# Mutating a nanobody against a bacterial short subunit dehydrogenase

Target, the dehydrogenase: MNRLNEKVALVMGAGRGIGRATAKLFASEGAKVAVLSRTQTQIDAVVSEIAAAGGTAIGIRCDISEAEQILSAVDKVVTTWGAIDILVNNALDSSVVFSTVGLLPVSMTPC

Starting nanobody: QVQLQESGGGLVQPGGSLRLSCAASGTTSPLDNMGWYRQAPGKERELVASILRGVIILYAESVEGRFTISRDNVKNTLYLQMNSLKPEDTAMYYCRDFDTKSWGQGTQVTVSS

Here is the predicted structure of the unmutated complex.
Amino acid sequence: MNRLNEKVALVMGAGRGIGRATAKLFASEGAKVAVLSRTQTQIDAVVSEIAAAGGTAIGIRCDISEAEQILSAVDKVVTTWGAIDILVNNALDSSVVFSTVGLLPVSMTPC
Amino acid sequence: QVQLQESGGGLVQPGGSLRLSCAASGTTSPLDNMGWYRQAPGKERELVASILRGVIILYAESVEGRFTISRDNVKNTLYLQMNSLKPEDTAMYYCRDFDTKSWGQGTQVTVSS
């Protein structure tokens, strides 16, 4: 079922565990998924898995404790796909807390 | 070139509140990519709160639920409302514009009984 068709999702902590499973599930539901993690080899693996299943993903190395890296990642996703509809904060051991957490719809349209 | 000027710091008792302001000049930008940092003596400067692309709000875990970042694009001013202040919040507080990579000069916050 394509419950997220044409939605753009940014998934933090998506290189392993629950974040990886979330990224793969979102892509299987038709979302375009940005896979964020600190570890490039984990990112590459998740992106390859999504592509092999016929989904759409890009990988972005990002330390979410660094606000400027998050800004850079958001800018790249918006440049690539025009918006971010969903933001998932699944970063273990993070020293930074987002005001919006979970699978809430968040639309970010470039002006 | 943006110039940033912080104000509103001071001495406050534990449990008290302060509101910091960061006035931005030299730009017509709507303050979409801004942050507050702090630096205690002998420690590295650390992120306290930020607004990214005008809609993504981040807080350090140590201040979540107590601090609120906001902005007024008419006054070109970024705010940090600090409630339930603790001695460990004692630091020099700086605002930062992520687009220009500019820093303010800072405003001191001291929480002491």
């Amino acid at each position: 079922m394509n419950r997220l068709n044409e939605k753009v999702a940014l998934v933090m902590g998506a290189g392993r565990g629950i974040g990886r499973a979330t990224a793969k599930l979102f892509a299987s539901e038709g979302a375009k998924v940005a896979v964020l993690s600190r570890t490039q080899t984990q990112i590459d693996a998740v992106v390859s898995e999504i592509a092999a299943a016929g989904g759409t993903a890009i990988g972005i190395r990002c330390d979410i404790s660094e606000a400027e890296q998050i800004l850079s990642a958001v800018d790249k996703v918006v440049t690539t796909w025009g918006a971010i509809d969903i933001l998932v904060n699944n970063a273990l051991d993070s020293s930074v807390v987002f005001s919006t957490v979970g699978l809430l719809p968040v639309s970010m349209t470039p002006c | 070139q943006v110039q940033l000027q912080e104000s509103g710091g001071g001495l406050v008792q534990p449990g008290g509140s302060l509101r910091l302001s960061c006035a931005a000049s030299g730009t017509t930008s709507p303050l979409d990519n801004m942050g507050w940092y702090r630096q205690a003596p002998g420690k590295e400067r650390e992120l306290v709160a930020s607004i990214l692309r005008g809609v993504i709000i981040l807080y350090a875990e140590s201040v979540e639920g107590r601090f609120t970042i906001s902005r007024d694009n008419v006054k070109n001013t970024l705010y940090l409302q600090m409630n339930s202040l603790k001695p460990e919040d004692t630091a020099m507080y700086y605002c930062r514009d992520f687009d220009t990579k500019s820093w303010g000069q800072g405003t001191q916050v001291t929480v002491s009984s």

The target site combines a helix, carrying hydrophobic Ala67, Ile70, Leu71 and Val74 beside acidic Glu68 and Asp75, with a strand from Val96 to Thr100. Numbering is sequential along each chain. All structures and binding effects here come from computation rather than measurement. Each design mutates the baseline, the best nanobody so far.

## I56K + Y59V

In CDR2, Ile56 touches target Val74, Leu87 and Phe98, while Tyr59 touches target Ser99 and pairs backbones with Val97. What happens with lysine and valine?

Result: Predicted binding is greatly reduced, and no reliable pose emerges. A charge among hydrophobic residues is a likely cause, though neither mutation is isolated.

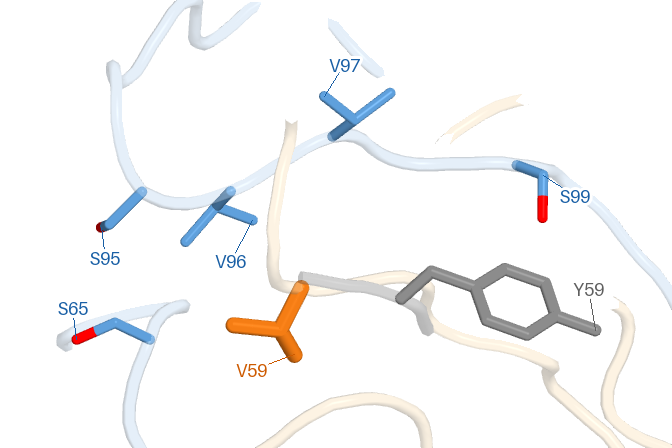
Y59V near target Val97 and Ser99, with the old side chain gray, the new one orange and target residues blue. Each close-up shows one of several predicted models, with close polar atoms joined by dashes; the description keeps to bonds found in a majority of the models.

## I56S

How does serine alone compare with Ile56 against target Val74, Leu87 and Phe98?

Result: This is a much poorer predicted binder and cannot be placed with confidence. Small, polar serine probably leaves the hydrophobic patch uncovered.

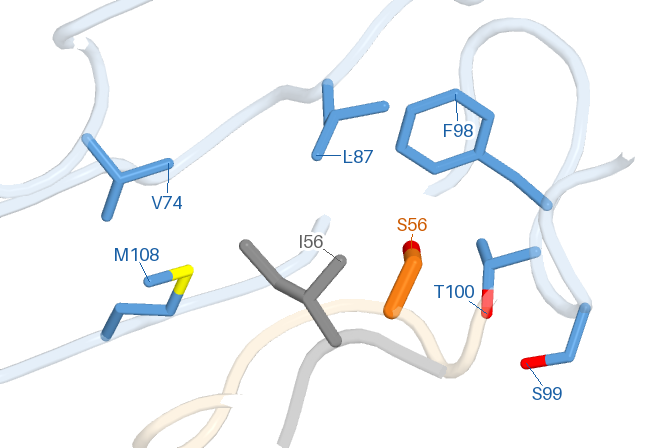
I56S laid onto the baseline pose, near target Val74, Leu87 and Phe98.

## I56W

What if tryptophan replaces Ile56 on that same patch?

Result: Predicted binding is reduced, and the pose is uncertain. Hydrophobicity alone seems insufficient, perhaps because the rigid rings fit poorly.

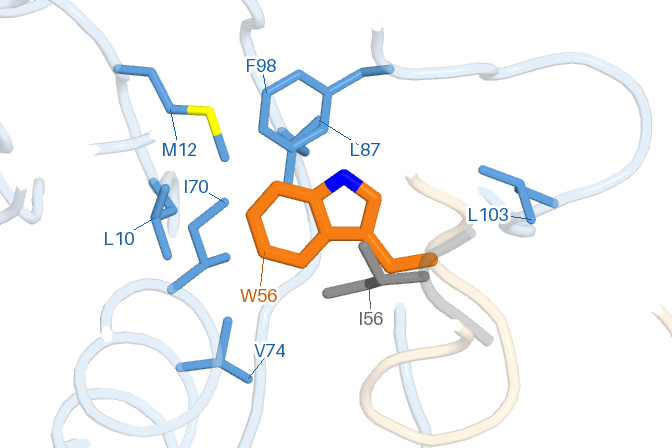
I56W near target Val74, Leu87 and Phe98.

## F98Y

The nanobody's own Phe98, in CDR3, rests on target Ala67 and Glu68. What does adding a hydroxyl do?

Result: Predicted binding is greatly improved, making this the baseline. Tyr98 keeps both contacts and adds target Leu71. A ring with a polar tip may suit this partly hydrophobic, partly acidic surface.

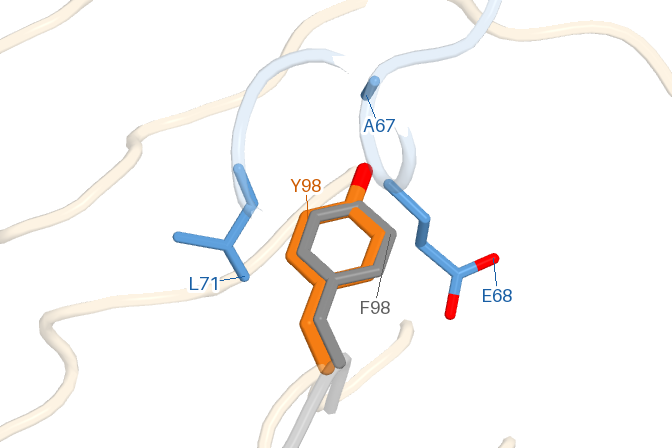
F98Y near target Ala67, Glu68 and Leu71.

## L52F + R53W

In CDR2, Leu52 touches target Ile70 and Leu71. Arg53 lies against target Val74, Val78 and Val106 and forms a salt bridge with Asp75. How do two aromatics fare?

Result: The design is predicted to bind far worse and has no dependable pose. Crowding at the helix, loss of the salt bridge, or both could be responsible.

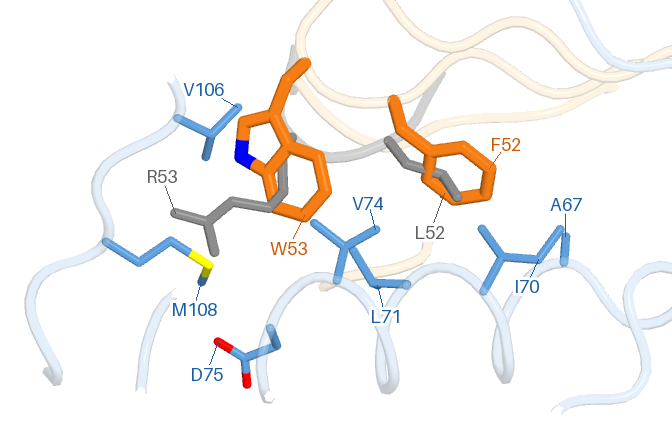
L52F + R53W near target Ile70, Leu71, Val74 and Asp75.

## R53Q + Y98F

Arg53 pairs with target Asp75, and Tyr98 covers target Ala67, Glu68 and Leu71. What follows when glutamine and phenylalanine replace them?

Result: Predicted binding is sharply reduced, with no trustworthy placement. Undoing F98Y probably contributes, and neutral glutamine cannot form the salt bridge.

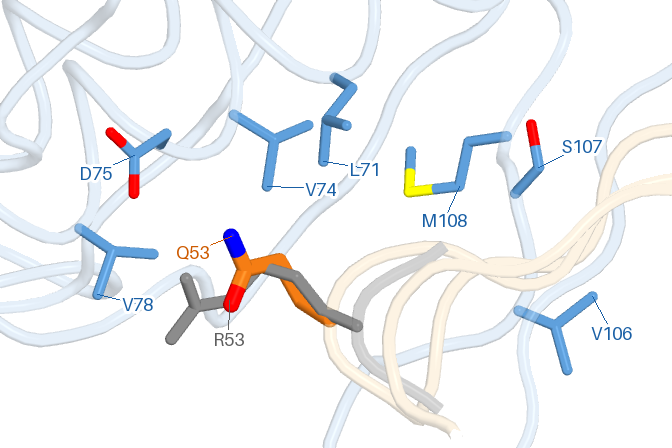
R53Q near target Val74, Asp75 and Val78.

## V55W + I56M + L58M

In CDR2, Val55 makes a backbone hydrogen bond to target Thr100, Ile56 occupies the hydrophobic patch, and Leu58 touches target Ala67, Ile70, Val96 and Phe98. What do tryptophan and two methionines change?

Result: This better predicted binder becomes the baseline. Trp55 meets target Ile84, Thr100 and Pro105 and pairs backbones with Val101. Met56 adds target Met12 and Ile70, while Met58 keeps leucine's partners. Ile57 gains target Val101, though it and Tyr59 stop packing against target Ser99. Broader hydrophobic coverage may explain the gain, with flexible methionine fitting where tryptophan apparently does not, but no single mutation can take the credit.

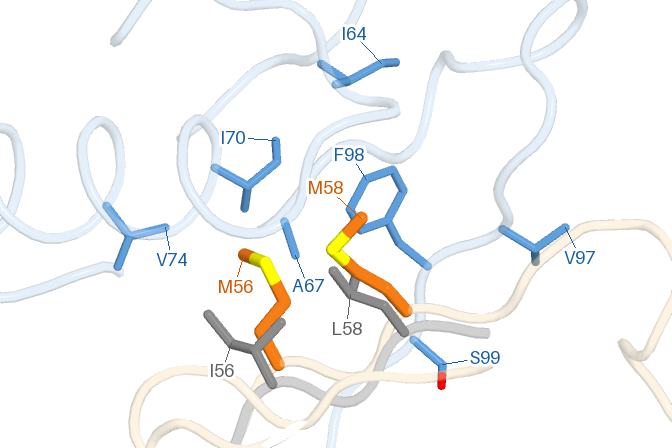
I56M + L58M near target Ala67, Ile70, Val74 and Phe98.

## N33L + Y98R

Asn33 in CDR1 touches target Leu71, as does Tyr98 in addition to target Ala67 and Glu68. How do leucine and arginine compare?

Result: The pair is predicted to weaken binding greatly. Arg98 forms salt bridges with target Glu68 and Asp75, while Leu33 only grazes the helix. The nanobody shifts, separating Leu52 from target Ile70 and Arg53 from target Leu71 and Val74. The new charge pairs apparently cannot offset the disturbed packing.

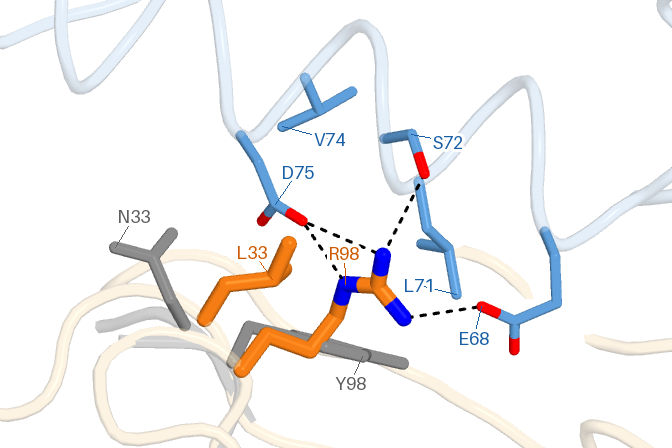
N33L + Y98R near target Glu68, Leu71 and Asp75, with the old nanobody laid onto the new pose.

## M56N + I57F

Met56 contacts target Met12, Ile70, Val74, Leu87 and Phe98. Ile57 touches target Val101 and pairs backbones with Ser99. What do asparagine and phenylalanine do here?

Result: Predicted binding is greatly reduced, and no convincing pose is found. Asparagine repeats the pattern of polar residues faring badly at position 56, although phenylalanine may contribute.

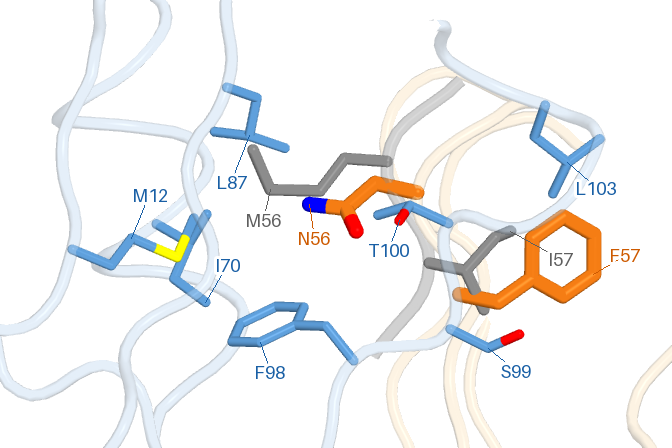
M56N + I57F near target Met12, Leu87, Phe98 and Ser99.

## S50R + R53K + Y59R

Ser50 in CDR2 hardly reaches target Ala67. Arg53 meets target Leu71, Val74, Val78 and Asp75, and Tyr59 bonds to the backbone of target Val97. What is the effect of these three basic replacements?

Result: The design is a far poorer predicted binder. Lys53 keeps the salt bridge and Arg59 the backbone bond, while Arg50 presses against target Ala67. However, Arg96 in CDR3 loses its salt bridge to target Glu68, Trp55 loses target Pro105, and Met58 loses target Ile70. These indirect losses may explain the drop.

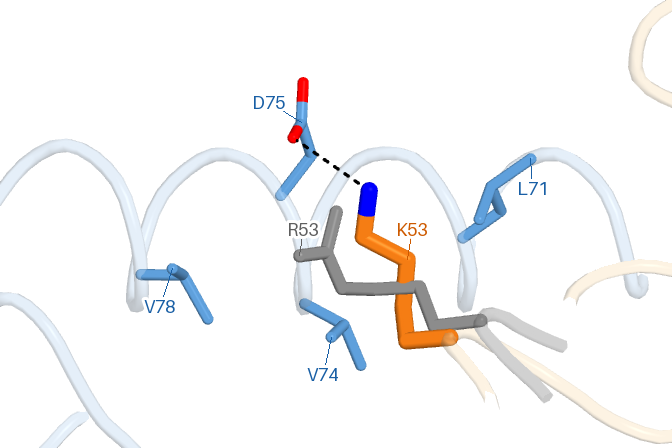
R53K near target Leu71, Val74, Asp75 and Val78.

## N33D + Y59L

Asn33 rests on target Leu71, and Tyr59 holds target Val97 through its backbone. How do aspartate and leucine fare?

Result: Predicted binding is improved, and both mutations enter the baseline. Leu59 keeps the backbone bond and also packs against target Val97, while Asp33 has little contact. Ile57 gains target Thr100, Met58 trades target Ile70 for Ser65, and Arg53 loses target Val78. Closer packing along the strand is a plausible reason, but the two mutations are not separated.

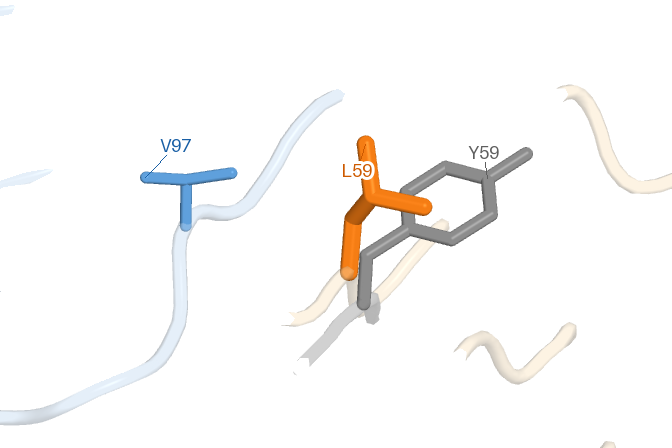
Y59L beside target Val97.

## Y98K

Tyr98 spans target Ala67, Glu68 and Leu71. What does lysine do near that acidic residue?

Result: It is predicted to weaken binding substantially. Lys98 touches only target Ala67, Arg96 loses its salt bridge, and Trp55 leaves target Pro105. The ring's packing seems more useful here than a positive charge.

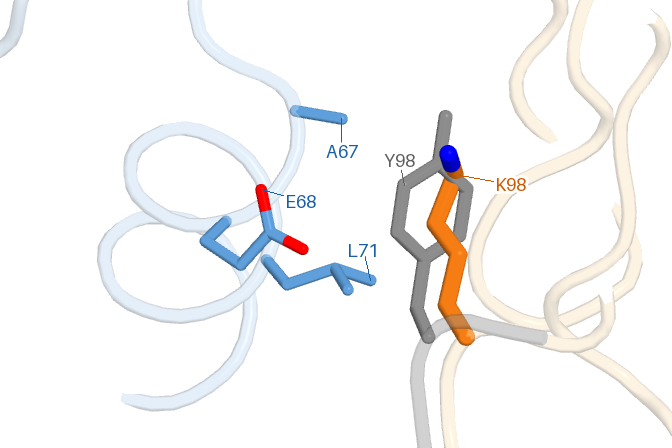
Y98K near target Ala67, Glu68 and Leu71.

## M58Y

Met58 sits among target Ser65, Glu66, Ala67, Val96 and Phe98. What if it becomes tyrosine?

Result: The design is predicted to bind much worse, and its placement is unresolved. A space that accepts leucine or methionine may be too narrow for a ring.

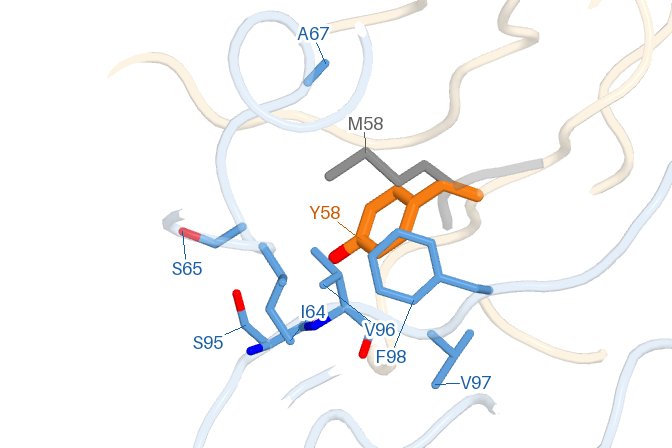
M58Y laid onto the baseline pose, near target Ser65, Ala67, Val96 and Phe98.

## R53L + G54S

Arg53 touches target Leu71 and Val74 and pairs with Asp75, while Gly54 just brushes target Val101. How do leucine and serine compare?

Result: Predicted binding is reduced. Leu53 retains the hydrophobic contacts, Ser54 stays marginal, and Asp33 gains target Leu71. The missing salt bridge is the likeliest cost, though serine's effect is not isolated.

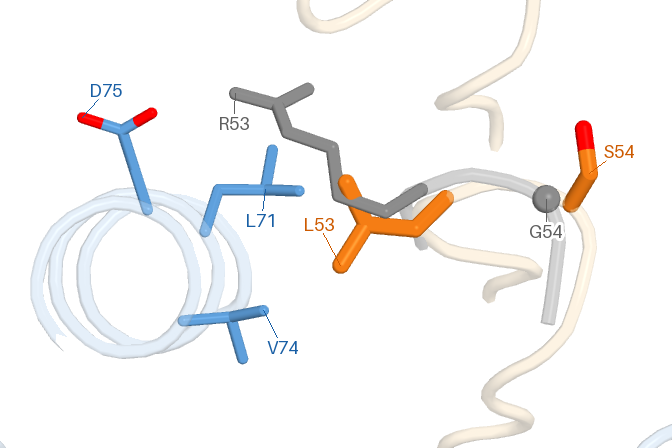
R53L + G54S near target Leu71, Val74 and Asp75.

## L59V

Leu59 both packs against and hydrogen bonds to target Val97. What happens with the shorter valine?

Result: Predicted binding is essentially unchanged, and the baseline keeps leucine. Val59 preserves the backbone bond but loses the packing, and Ile57 loses target Thr100. Those packing contacts therefore seem minor, and may not explain the gain from N33D + Y59L.

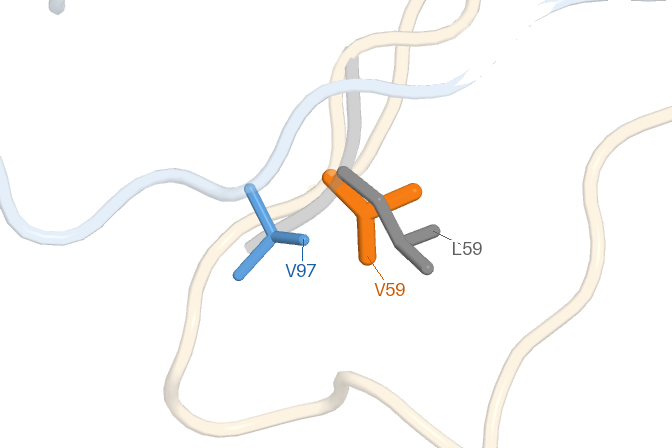
L59V beside target Val97.

## R53P

What does proline do in place of Arg53, which faces target Leu71, Val74 and Asp75?

Result: Predicted binding is greatly reduced, with no credible pose. Proline removes the salt bridge and may also distort CDR2.

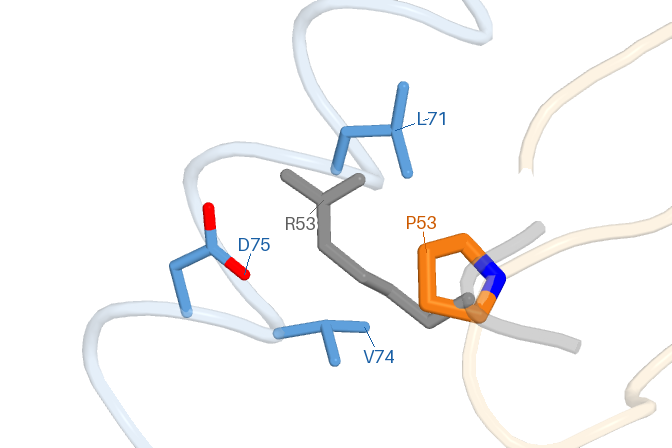
R53P laid onto the baseline pose, near target Leu71, Val74 and Asp75.

## S50R + L52V + L59I

Ser50 skims target Ala67, Leu52 covers target Ala67, Ile70 and Leu71, and Leu59 holds target Val97. How do arginine, valine and isoleucine fare?

Result: This is a much poorer predicted binder, lacking a reliable pose. Since position 59 tolerates valine, added bulk and charge at 50 or shorter reach at 52 are the likelier causes.

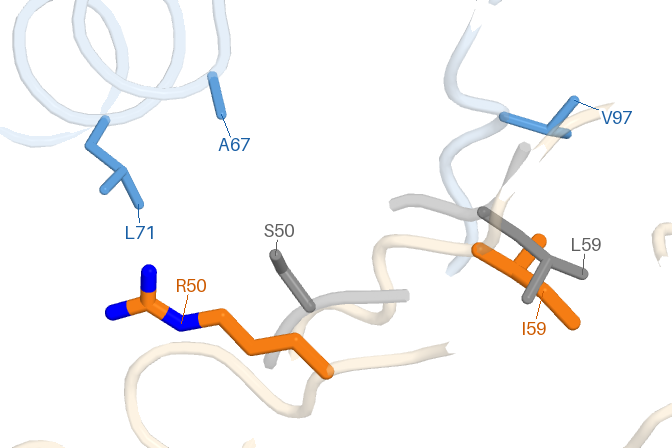
S50R + L59I near target Ala67, Leu71 and Val97.

## N33D + V55W + I56M + L58M + Y59L + F98Y

The best design overall carries these six mutations and is predicted to bind far better than the start, with a confidently modelled interface.

Its sequence: QVQLQESGGGLVQPGGSLRLSCAASGTTSPLDDMGWYRQAPGKERELVASILRGWMIMLAESVEGRFTISRDNVKNTLYLQMNSLKPEDTAMYYCRDYDTKSWGQGTQVTVSS

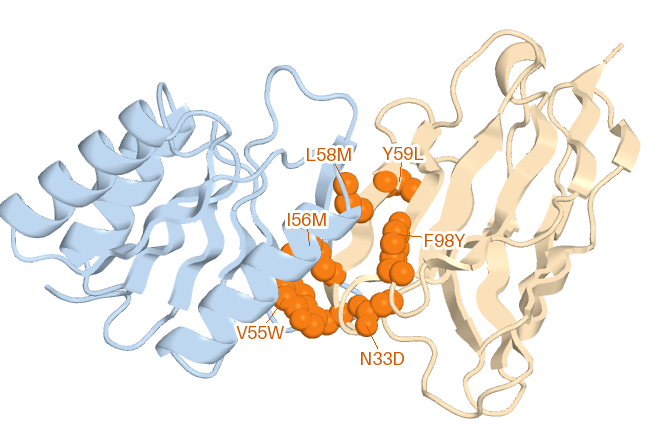
The whole complex, with the target pale blue, the nanobody pale orange and the mutated side chains as orange spheres.

The predictions favor a nanobody whose backbone at 55, 57, 59 and 61 pairs with target Val101, Ser99, Val97 and Ser95. Hydrophobic side chains build on that pairing: tryptophan at 55 and methionines at 56 and 58, favored as a group, with leucine or valine at 59. Against the target helix, they favor nanobody Leu52 and Tyr98 for packing, and Arg53 and Arg96 for salt bridges to target Asp75 and Glu68.

They argue against polar residues or tryptophan at nanobody position 56, tyrosine at 58, proline at 53 and positive charge at 98. Arginine at 50 and other replacements at 52 or 53 also look risky, although they appear only in combinations.